# Mutating a nanobody against a phosphotransferase EIIB domain

The starting design is a 124-residue nanobody set against a strand and neighbouring helices of its target, a phosphotransferase system EIIB component type 2/3 domain-containing protein from Bacilli. All structures and binding outcomes here come from computation, not measurement.

Target sequence: MKRKRIYVCCGTGIATSTVIVKKVSEFLDENNVQYDISQYIVSDIPSKVANKKPDVVISSTTISSDLGDVPVVLGRSFLTGIGKDKTKQEIREILGF

Starting nanobody sequence: QVQLQESGGGLVQAGGSLRLSCAASGRTDFILVMGWFRQAPGKEREFVAAVVWVLGKTYYADSVKGRFTISRDNAKNTVFLQMNSLKPEDTAVYYCAGSDTYSSVRREENYDYWGKGTQVTVSS

Modelled complex:
């Protein structure tokens, strides 16, 4: 299984992206997925994606910039606890596990 | 930009204890991993310990397991290395390191930020 690259971002202060990083890391660990995970402010995402393409971007807010063919998952369910299973299934399908 | 500053180094007798601190300043909110590396004279820099900030997971080099403890404060701006049962072989410059990416924590090339180092000398 190839190591997955994951970027997490939030438009409202870093604390929400840190919660998403924790929840995603726990989910991937439970499934024995190898990964690198980074957190960035939303405004930096276009340049980070252009510099080093991730397998998925997980964001607490919509991203207005064009990220090409990089999948974007809205991660608010990790903050609210509502709809987590659907969000997790989206991530499974994108990362292929 | 992140700046890391180590403190707490010094001279100690074998069997003694020392506590290193690493204070992070600047854009610290994005840090996911903090760690300690050391370099003895004439040797390559080696991994000592790391903590994954958000998960609380800790990692140790085999040579320090059971003697050293890495921890963090509640404000999450400072990491500590408690060093007990010190041996002359622990003599080295100790470096604090940090990263915005959680990856293989034992590899120094995965760390983005480095302190200037603090000397630890253990006398026999």
């Amino acid at each position: 299984m190839k190591r997955k690259r994951i970027y997490v971002c939030c438009g409202t202060g870093i604390a929400t992206s840190t919660v998403i990083v924790k929840k995603v890391s726990e989910f991937l660990d439970e499934n024995n997925v190898q990964y690198d995970i980074s957190q960035y402010i939303v405004s930096d995402i276009p340049s980070k994606v252009a510099n080093k393409k991730p397998d998925v971007v997980i964001s607490s807010t919509t991203i207005s910039s064009d990220l090409g063919d990089v999948p974007v998952v809205l991660g608010r369910s990790f903050l609210t606890g509502i709809g987590k299973d659907k969000t997790k299934q989206e991530i499974r399908e994108i990362l292929g596990f | 930009q992140v700046q890391l500053q180590e403190s707490g180094g010094g001279l100690v007798q074998a069997g003694g204890s020392l506590r290193l601190s690493c204070a992070a300043s600047g854009r610290t909110d994005f840090i996911l991993v903090m760690g300690w590396f050391r370099q003895a004279p004439g040797k390559e820099r080696e991994f000592v310990a790391a903590v994954v900030w958000v998960l609380g997971k800790t990692y140790y080099a085999d040579s320090v397991k059971g003697r050293f403890t890495i921890s963090r404060d509640n404000a999450k701006n400072t990491v500590f290395l408690q060093m007990n049962s010190l041996k002359p072989e622990d003599t080295a410059v100790y470096y604090c390191a940090g990263s915005d990416t959680y990856s293989s924590v034992r590899r120094e090339e995965n760390y983005d930020y480095w302190g200037k180092g603090t000397q630890v000398t253990v006398s026999s």

Numbering runs sequentially along each chain, not by an antibody scheme. The binder's CDR1 (D29, F30, L32) lies against target I14, V21 and Q39 to I41. Its CDR2 (V54, L55) rests on the target helix bearing T18, K22 and S25, and its CDR3 (T101, Y102, S103) follows the target strand from Y35 to S38. Each round mutates the running best, which is replaced only by a variant predicted to bind better.

Round 1. Binding is evaluated for F to N at position 30 with L to Y at position 55, which is predicted to hurt it greatly. F30 packs on target I14, Q39, Y40 and I41, and L55 on target K22 and S25. The variant cannot be placed reliably. Lost nonpolar surface at 30 or added bulk at 55 could be responsible.

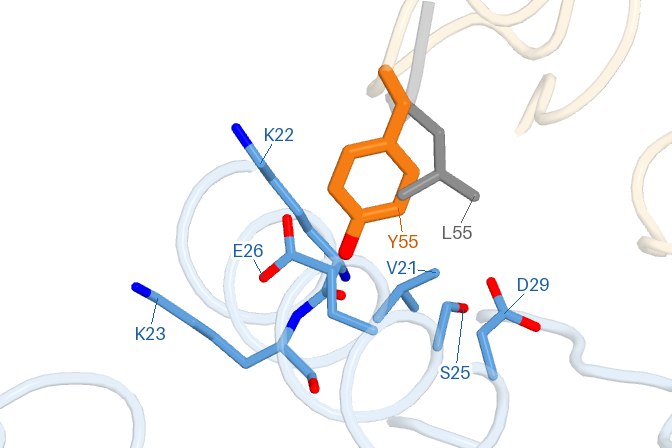
L to Y at position 55, overlaid on the earlier pose near target K22 and S25, with the old side chain gray, the new one orange and target residues blue. The close-ups each come from a single predicted structure, whose polar contacts are dashed; the description keeps to bonds found in a majority of the models.

Round 2. Relative to the running best, Y to V at position 102 with S to Q at position 103 weakens the predicted association. Y102 lies on target Y35 and I37, pairing backbones with I37, while S103 hydrogen-bonds to target D36. The variant's placement is uncertain, perhaps because valine covers less of the strand or glutamine overreaches.

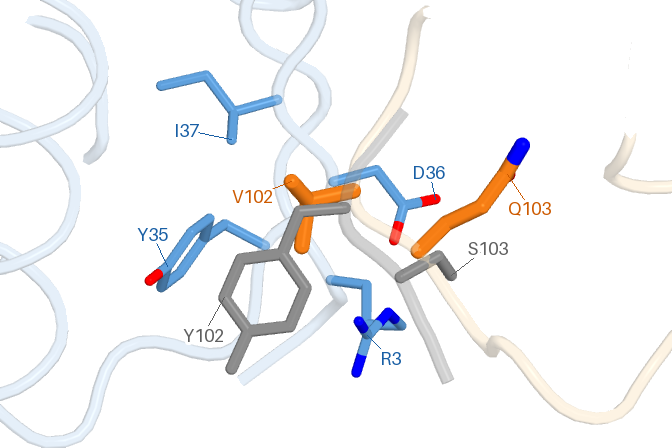
Y to V at position 102 and S to Q at position 103, with target Y35, D36 and I37.

Round 3. The variant with F to L at position 30 and L to T at position 32 is predicted to be far looser. No dependable binding mode emerges. L32 normally touches target V21 and Q39, which a shorter, more polar threonine may cover poorly, although the mutations are not separated.

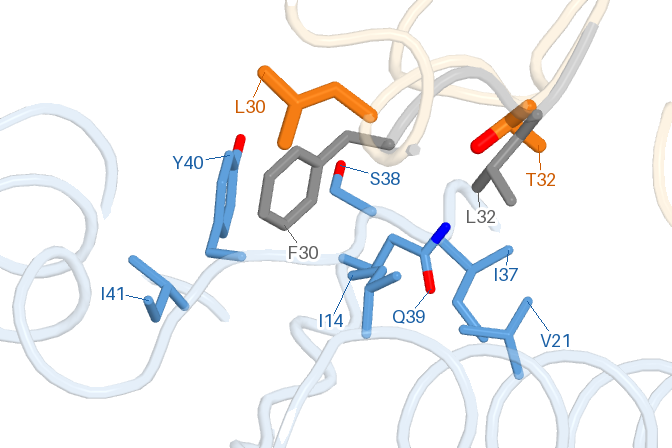
F to L at position 30 and L to T at position 32, overlaid on the earlier pose near target I14, V21 and Q39.

Round 4. For L to H at position 55 with S to D at position 104, the modelled interface binds about the same. H55 keeps leucine's packing on target K22 and hydrogen-bonds to target S25, suggesting room for some polarity here. Serine and aspartate at 104 both only graze target R3.

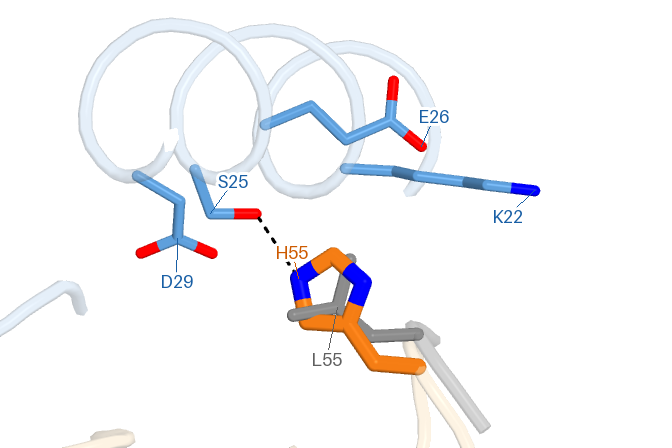
L to H at position 55, with target K22 and S25.

Round 5. With F to V at position 30 and L to I at position 32, the binder is predicted to grip far worse. The model finds no convincing arrangement. Both new side chains branch close to the backbone and may fit poorly over target I14, V21 and Q39.

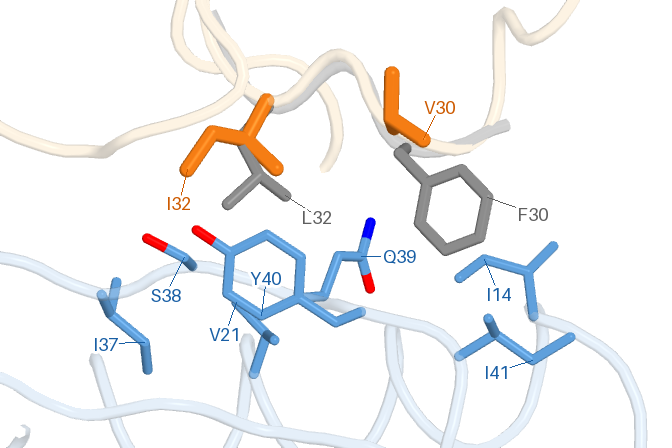
F to V at position 30 and L to I at position 32, overlaid on the earlier pose near target I14, V21 and Q39.

Round 6. Evaluation of D to E at position 29 with F to L at position 30 predicts improved binding. Both positions still touch target I14 and gain backbone hydrogen bonds to target Q39, which may outweigh the packing lost between position 30 and target Y40 and I41, and between L55 and target K22. Both mutations are carried forward. Leucine's acceptability at 30 points to T32 as the likelier problem in round 3.

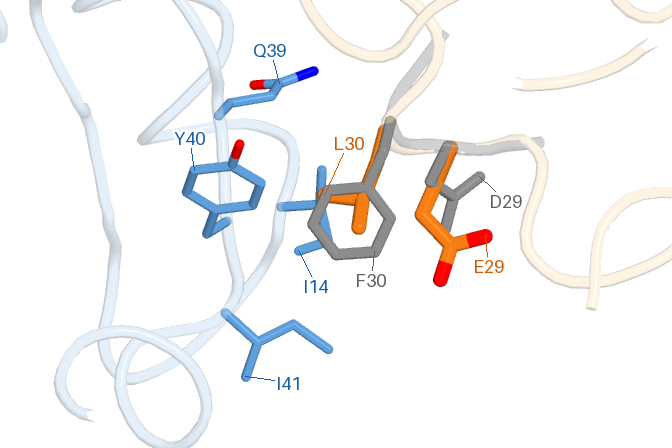
D to E at position 29 and F to L at position 30, with target I14, Q39, Y40 and I41.

Round 7. Relative to the running best, S to R at position 103 greatly weakens the predicted association. Serine sits against target D36 and hydrogen-bonds to it, whereas the arginine variant has no reliable placement. Arginine could pair with aspartate in principle, but is probably too long here.

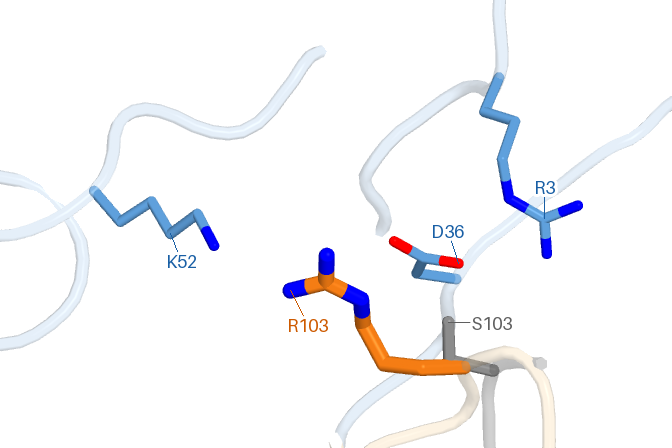
S to R at position 103, overlaid on the earlier pose near target R3, D36 and K52.

Round 8. The variant with L to Y at position 55 and T to E at position 101 is computed to be much looser. L55 touches target S25 and T101 hydrogen-bonds to target S38, but the new contacts cannot be established. Tyrosine at 55 recurs from round 1, making it suspect, though a long, charged glutamate may also disturb the strand contact.

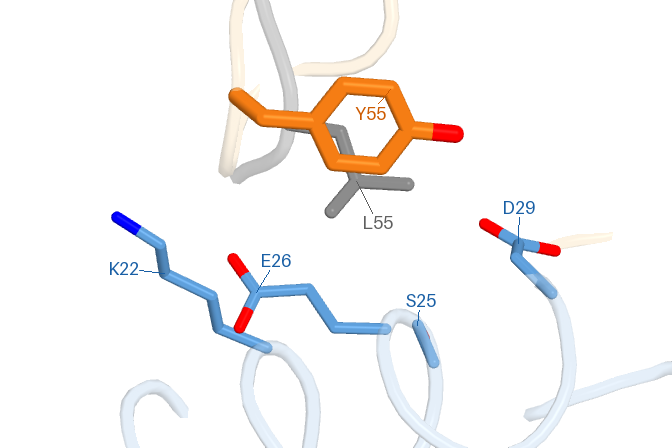
L to Y at position 55, overlaid on the earlier pose near target K22 and S25.

Round 9. For S to D at position 104, the interface is predicted to bind better, and the mutation is kept. Either residue only brushes target R3, so direct contacts do not explain the gain, though charge attraction is plausible. H55 may have masked this benefit in round 4, on a different background.

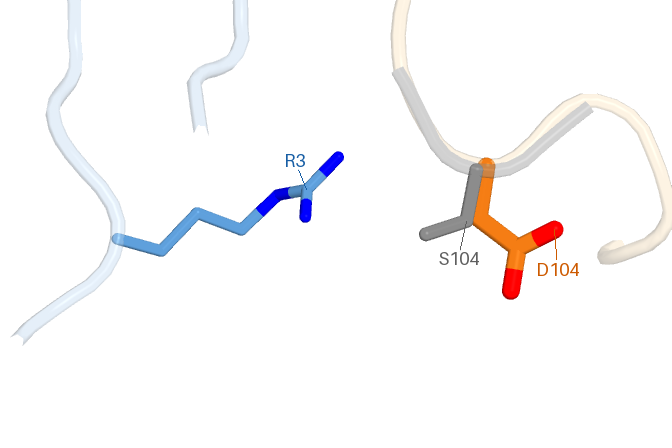
S to D at position 104, with target R3.

Round 10. With L to M at position 32 and L to G at position 55, the modelled grip is far worse. In the running best, L32 reaches target V21, S38 and Q39, and L55 again touches target K22 and S25. Methionine loses S38, and glycine, lacking a side chain, makes no lasting contact. The L30 hydrogen bond to target Q39 and a salt bridge from binder K57 to target D29 also disappear, suggesting that both loops loosen.

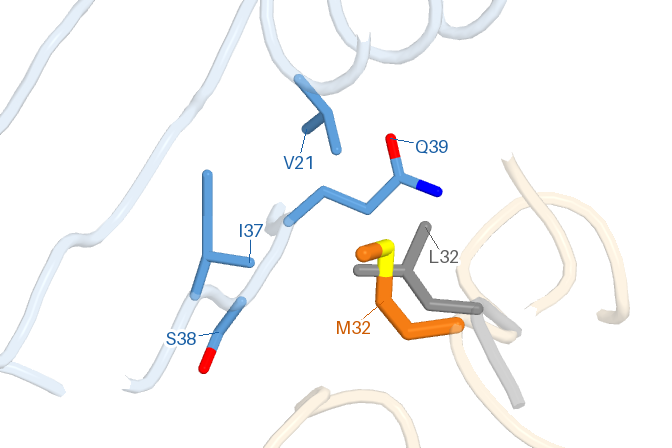
L to M at position 32, with target V21, S38 and Q39.

Round 11. Binding is evaluated for W to E at position 53 with K to R at position 57, which is predicted to help. Neither residue at 53 contacts the target consistently, and both at 57 form a salt bridge with target D29. Arginine's broader charged group may pair better, but the contacts do not identify the cause. Both mutations join the running best.

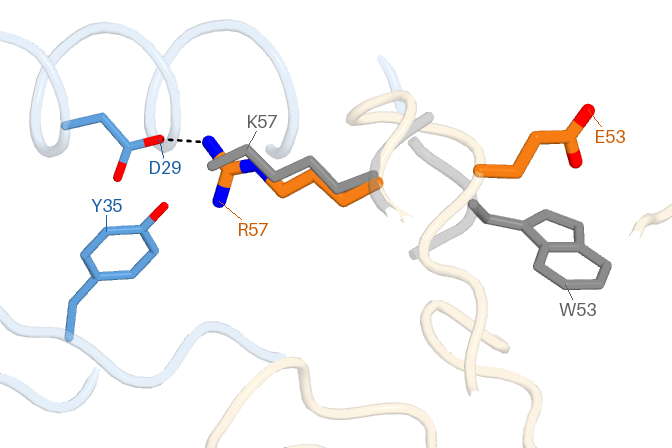
W to E at position 53 and K to R at position 57, with target D29 and Y35.

Round 12. Relative to the running best, L to F at position 32 sharply weakens the predicted association. Phenylalanine retains target V21 and Q39 but loses S38, and L30 parts from target I14 and Q39. Binder D100 gains packing and a hydrogen bond with target Y40, plus a salt bridge with target K48, without compensating. The ring probably pushes CDR1 out of place.

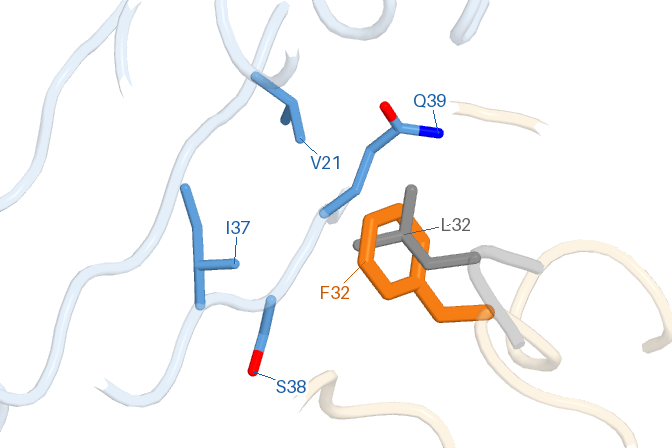
L to F at position 32, with target V21, S38 and Q39.

Round 13. The variant with L to N at position 30 and Y to M at position 102 is predicted to be looser. L30 by now spans target I14, Q39, Y40 and I41. Asparagine loses both isoleucines and the hydrogen bond to Q39, and binder D100 loses its backbone pairing with target Q39. M102 preserves tyrosine's contacts, so position 30 is the likelier cause.

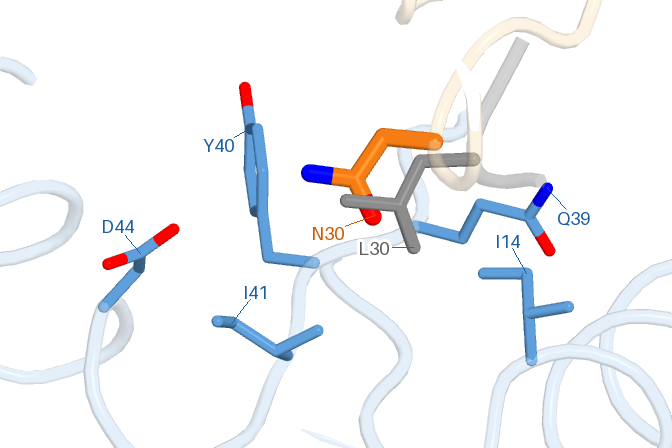
L to N at position 30, with target I14, Q39, Y40 and I41.

Round 14. For T to Q at position 101 with S to R at position 103, the computed interface binds far worse. Longer side chains replace the small hydroxyl residues that bond to target S38 and D36, and no trustworthy pose results. R103 alone had a large effect in round 7, so glutamine's share is unknown.

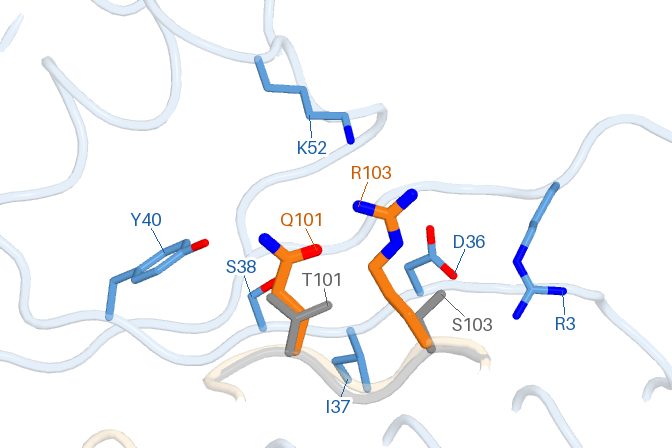
T to Q at position 101 and S to R at position 103, overlaid on the earlier pose near target D36 and S38.

Round 15. With Y to D at position 102, the binder is expected to grip far worse. Its placement becomes uncertain. A short, charged side chain is probably a poor substitute for the ring covering target Y35 and I37, which methionine could still reach.

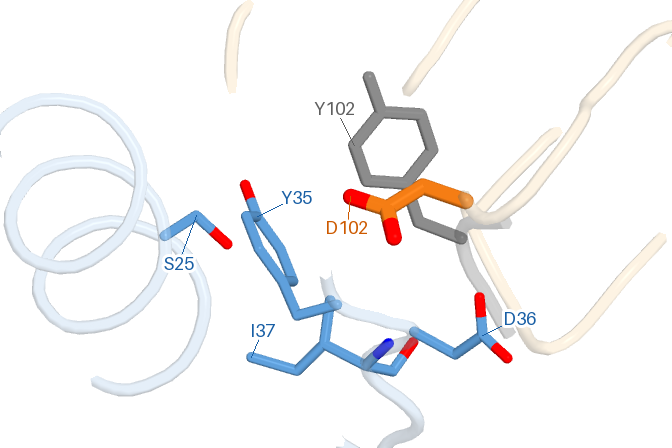
Y to D at position 102, overlaid on the earlier pose near target Y35 and I37.

Round 16. Evaluation of L to F at position 30 with R to K at position 57 predicts poorer binding. F30 keeps target Q39, Y40 and I41 but loses I14, while K57 still pairs with target D29. Each mutation reverses part of an earlier gain, and either could account for the decline.

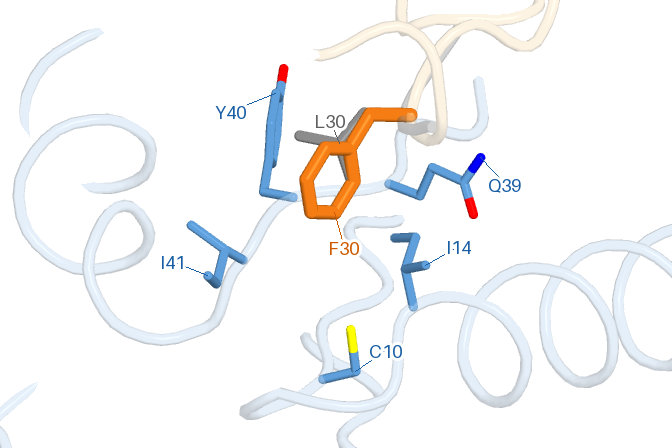
L to F at position 30, with target I14, Q39, Y40 and I41.

Round 17. Relative to the running best, L to S at position 30 with R to K at position 57 weakens the modelled association. Serine keeps only the backbone hydrogen bond to target Q39, and binder V54 loses target K22. The salt bridge at 57 persists. Reduced packing is a plausible cause, but lysine may contribute.

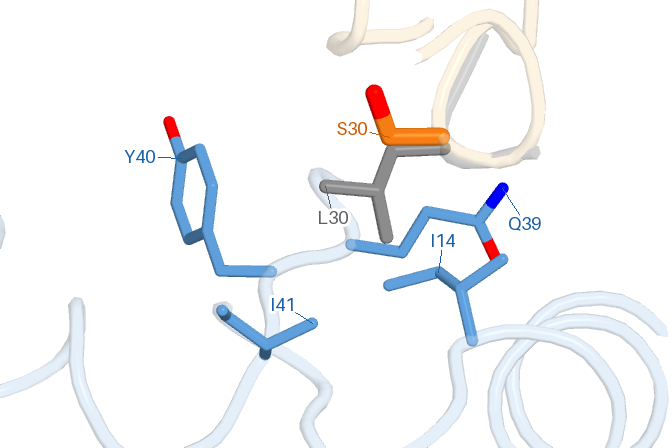
L to S at position 30, with target I14, Q39, Y40 and I41.

Round 18. The variant with L to N at position 30 and D to H at position 100 is predicted to be looser. H100 keeps the backbone pairing with target Q39 and adds packing on target Y40. N30 hydrogen-bonds to Q39 but again misses target I14 and I41, suggesting that polar contact does not replace nonpolar coverage.

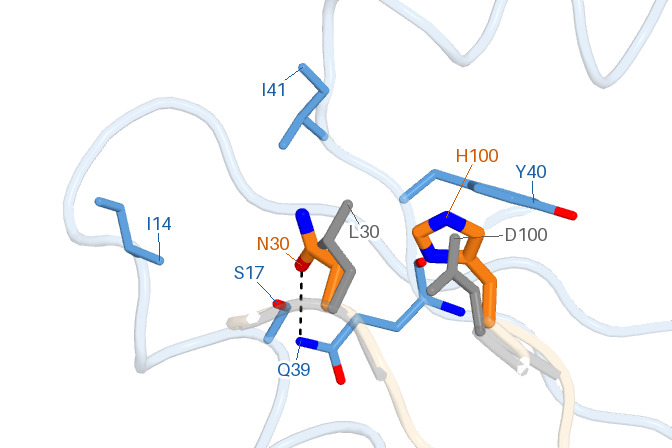
L to N at position 30 and D to H at position 100, with target I14, Q39, Y40 and I41.

Round 19. For L to I at position 55, the interface is predicted to bind worse. Leucine rests on target K22 and S25, whereas isoleucine scarcely reaches them. The two are isomers, so shape probably matters here beyond hydrophobicity.

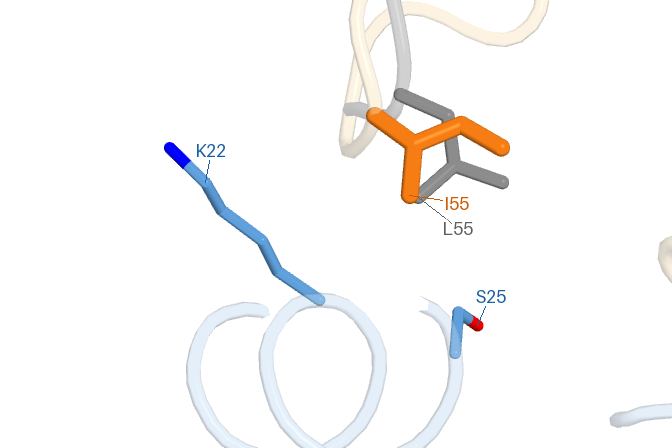
L to I at position 55, with target K22 and S25.

The best design overall comes from round 11 and carries E29, L30, E53, R57 and D104. It is predicted to bind far better than the start, with a confidently modelled interface that also includes a salt bridge from binder R27 to target D44.

Final nanobody sequence: QVQLQESGGGLVQAGGSLRLSCAASGRTELILVMGWFRQAPGKEREFVAAVVEVLGRTYYADSVKGRFTISRDNAKNTVFLQMNSLKPEDTAVYYCAGSDTYSDVRREENYDYWGKGTQVTVSS

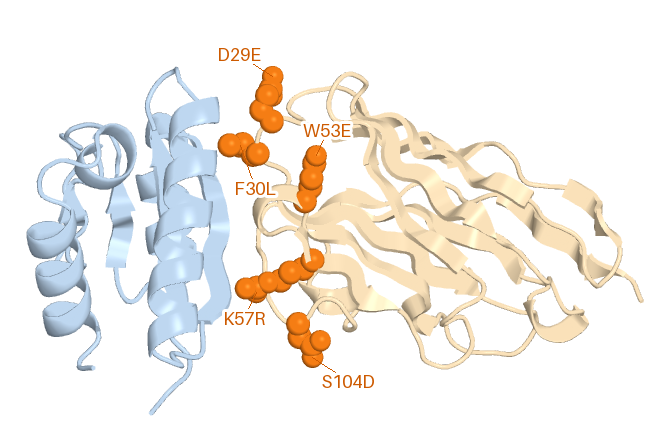
The final complex, with the target pale blue, the binder pale orange and side chains that differ from the start as orange spheres.

The predictions favor a binder that follows the target strand closely. Binder positions 100 and 102 pair backbones with target Q39 and I37, small hydroxyl residues at 101 and 103 bond to target S38 and D36, and a large, uncharged side chain at 102 covers target Y35 and I37. Leucines at 30 and 32 suit the patch around target I14, V21 and Q39, while V54 and L55 cover the helix at target T18, K22 and S25. At the edges, the predictions favor arginine at 57 facing target D29, aspartate at 104 near target R3, and glutamates at 29 and 53, although only D104 is credited on its own.

The clearest mutations to avoid are phenylalanine at 32, isoleucine at 55, aspartate at 102 and arginine at 103. On evidence from paired mutations only, the predictions also disfavor small or polar residues at 30, other replacements at 32, glycine or tyrosine at 55, and long side chains at 101.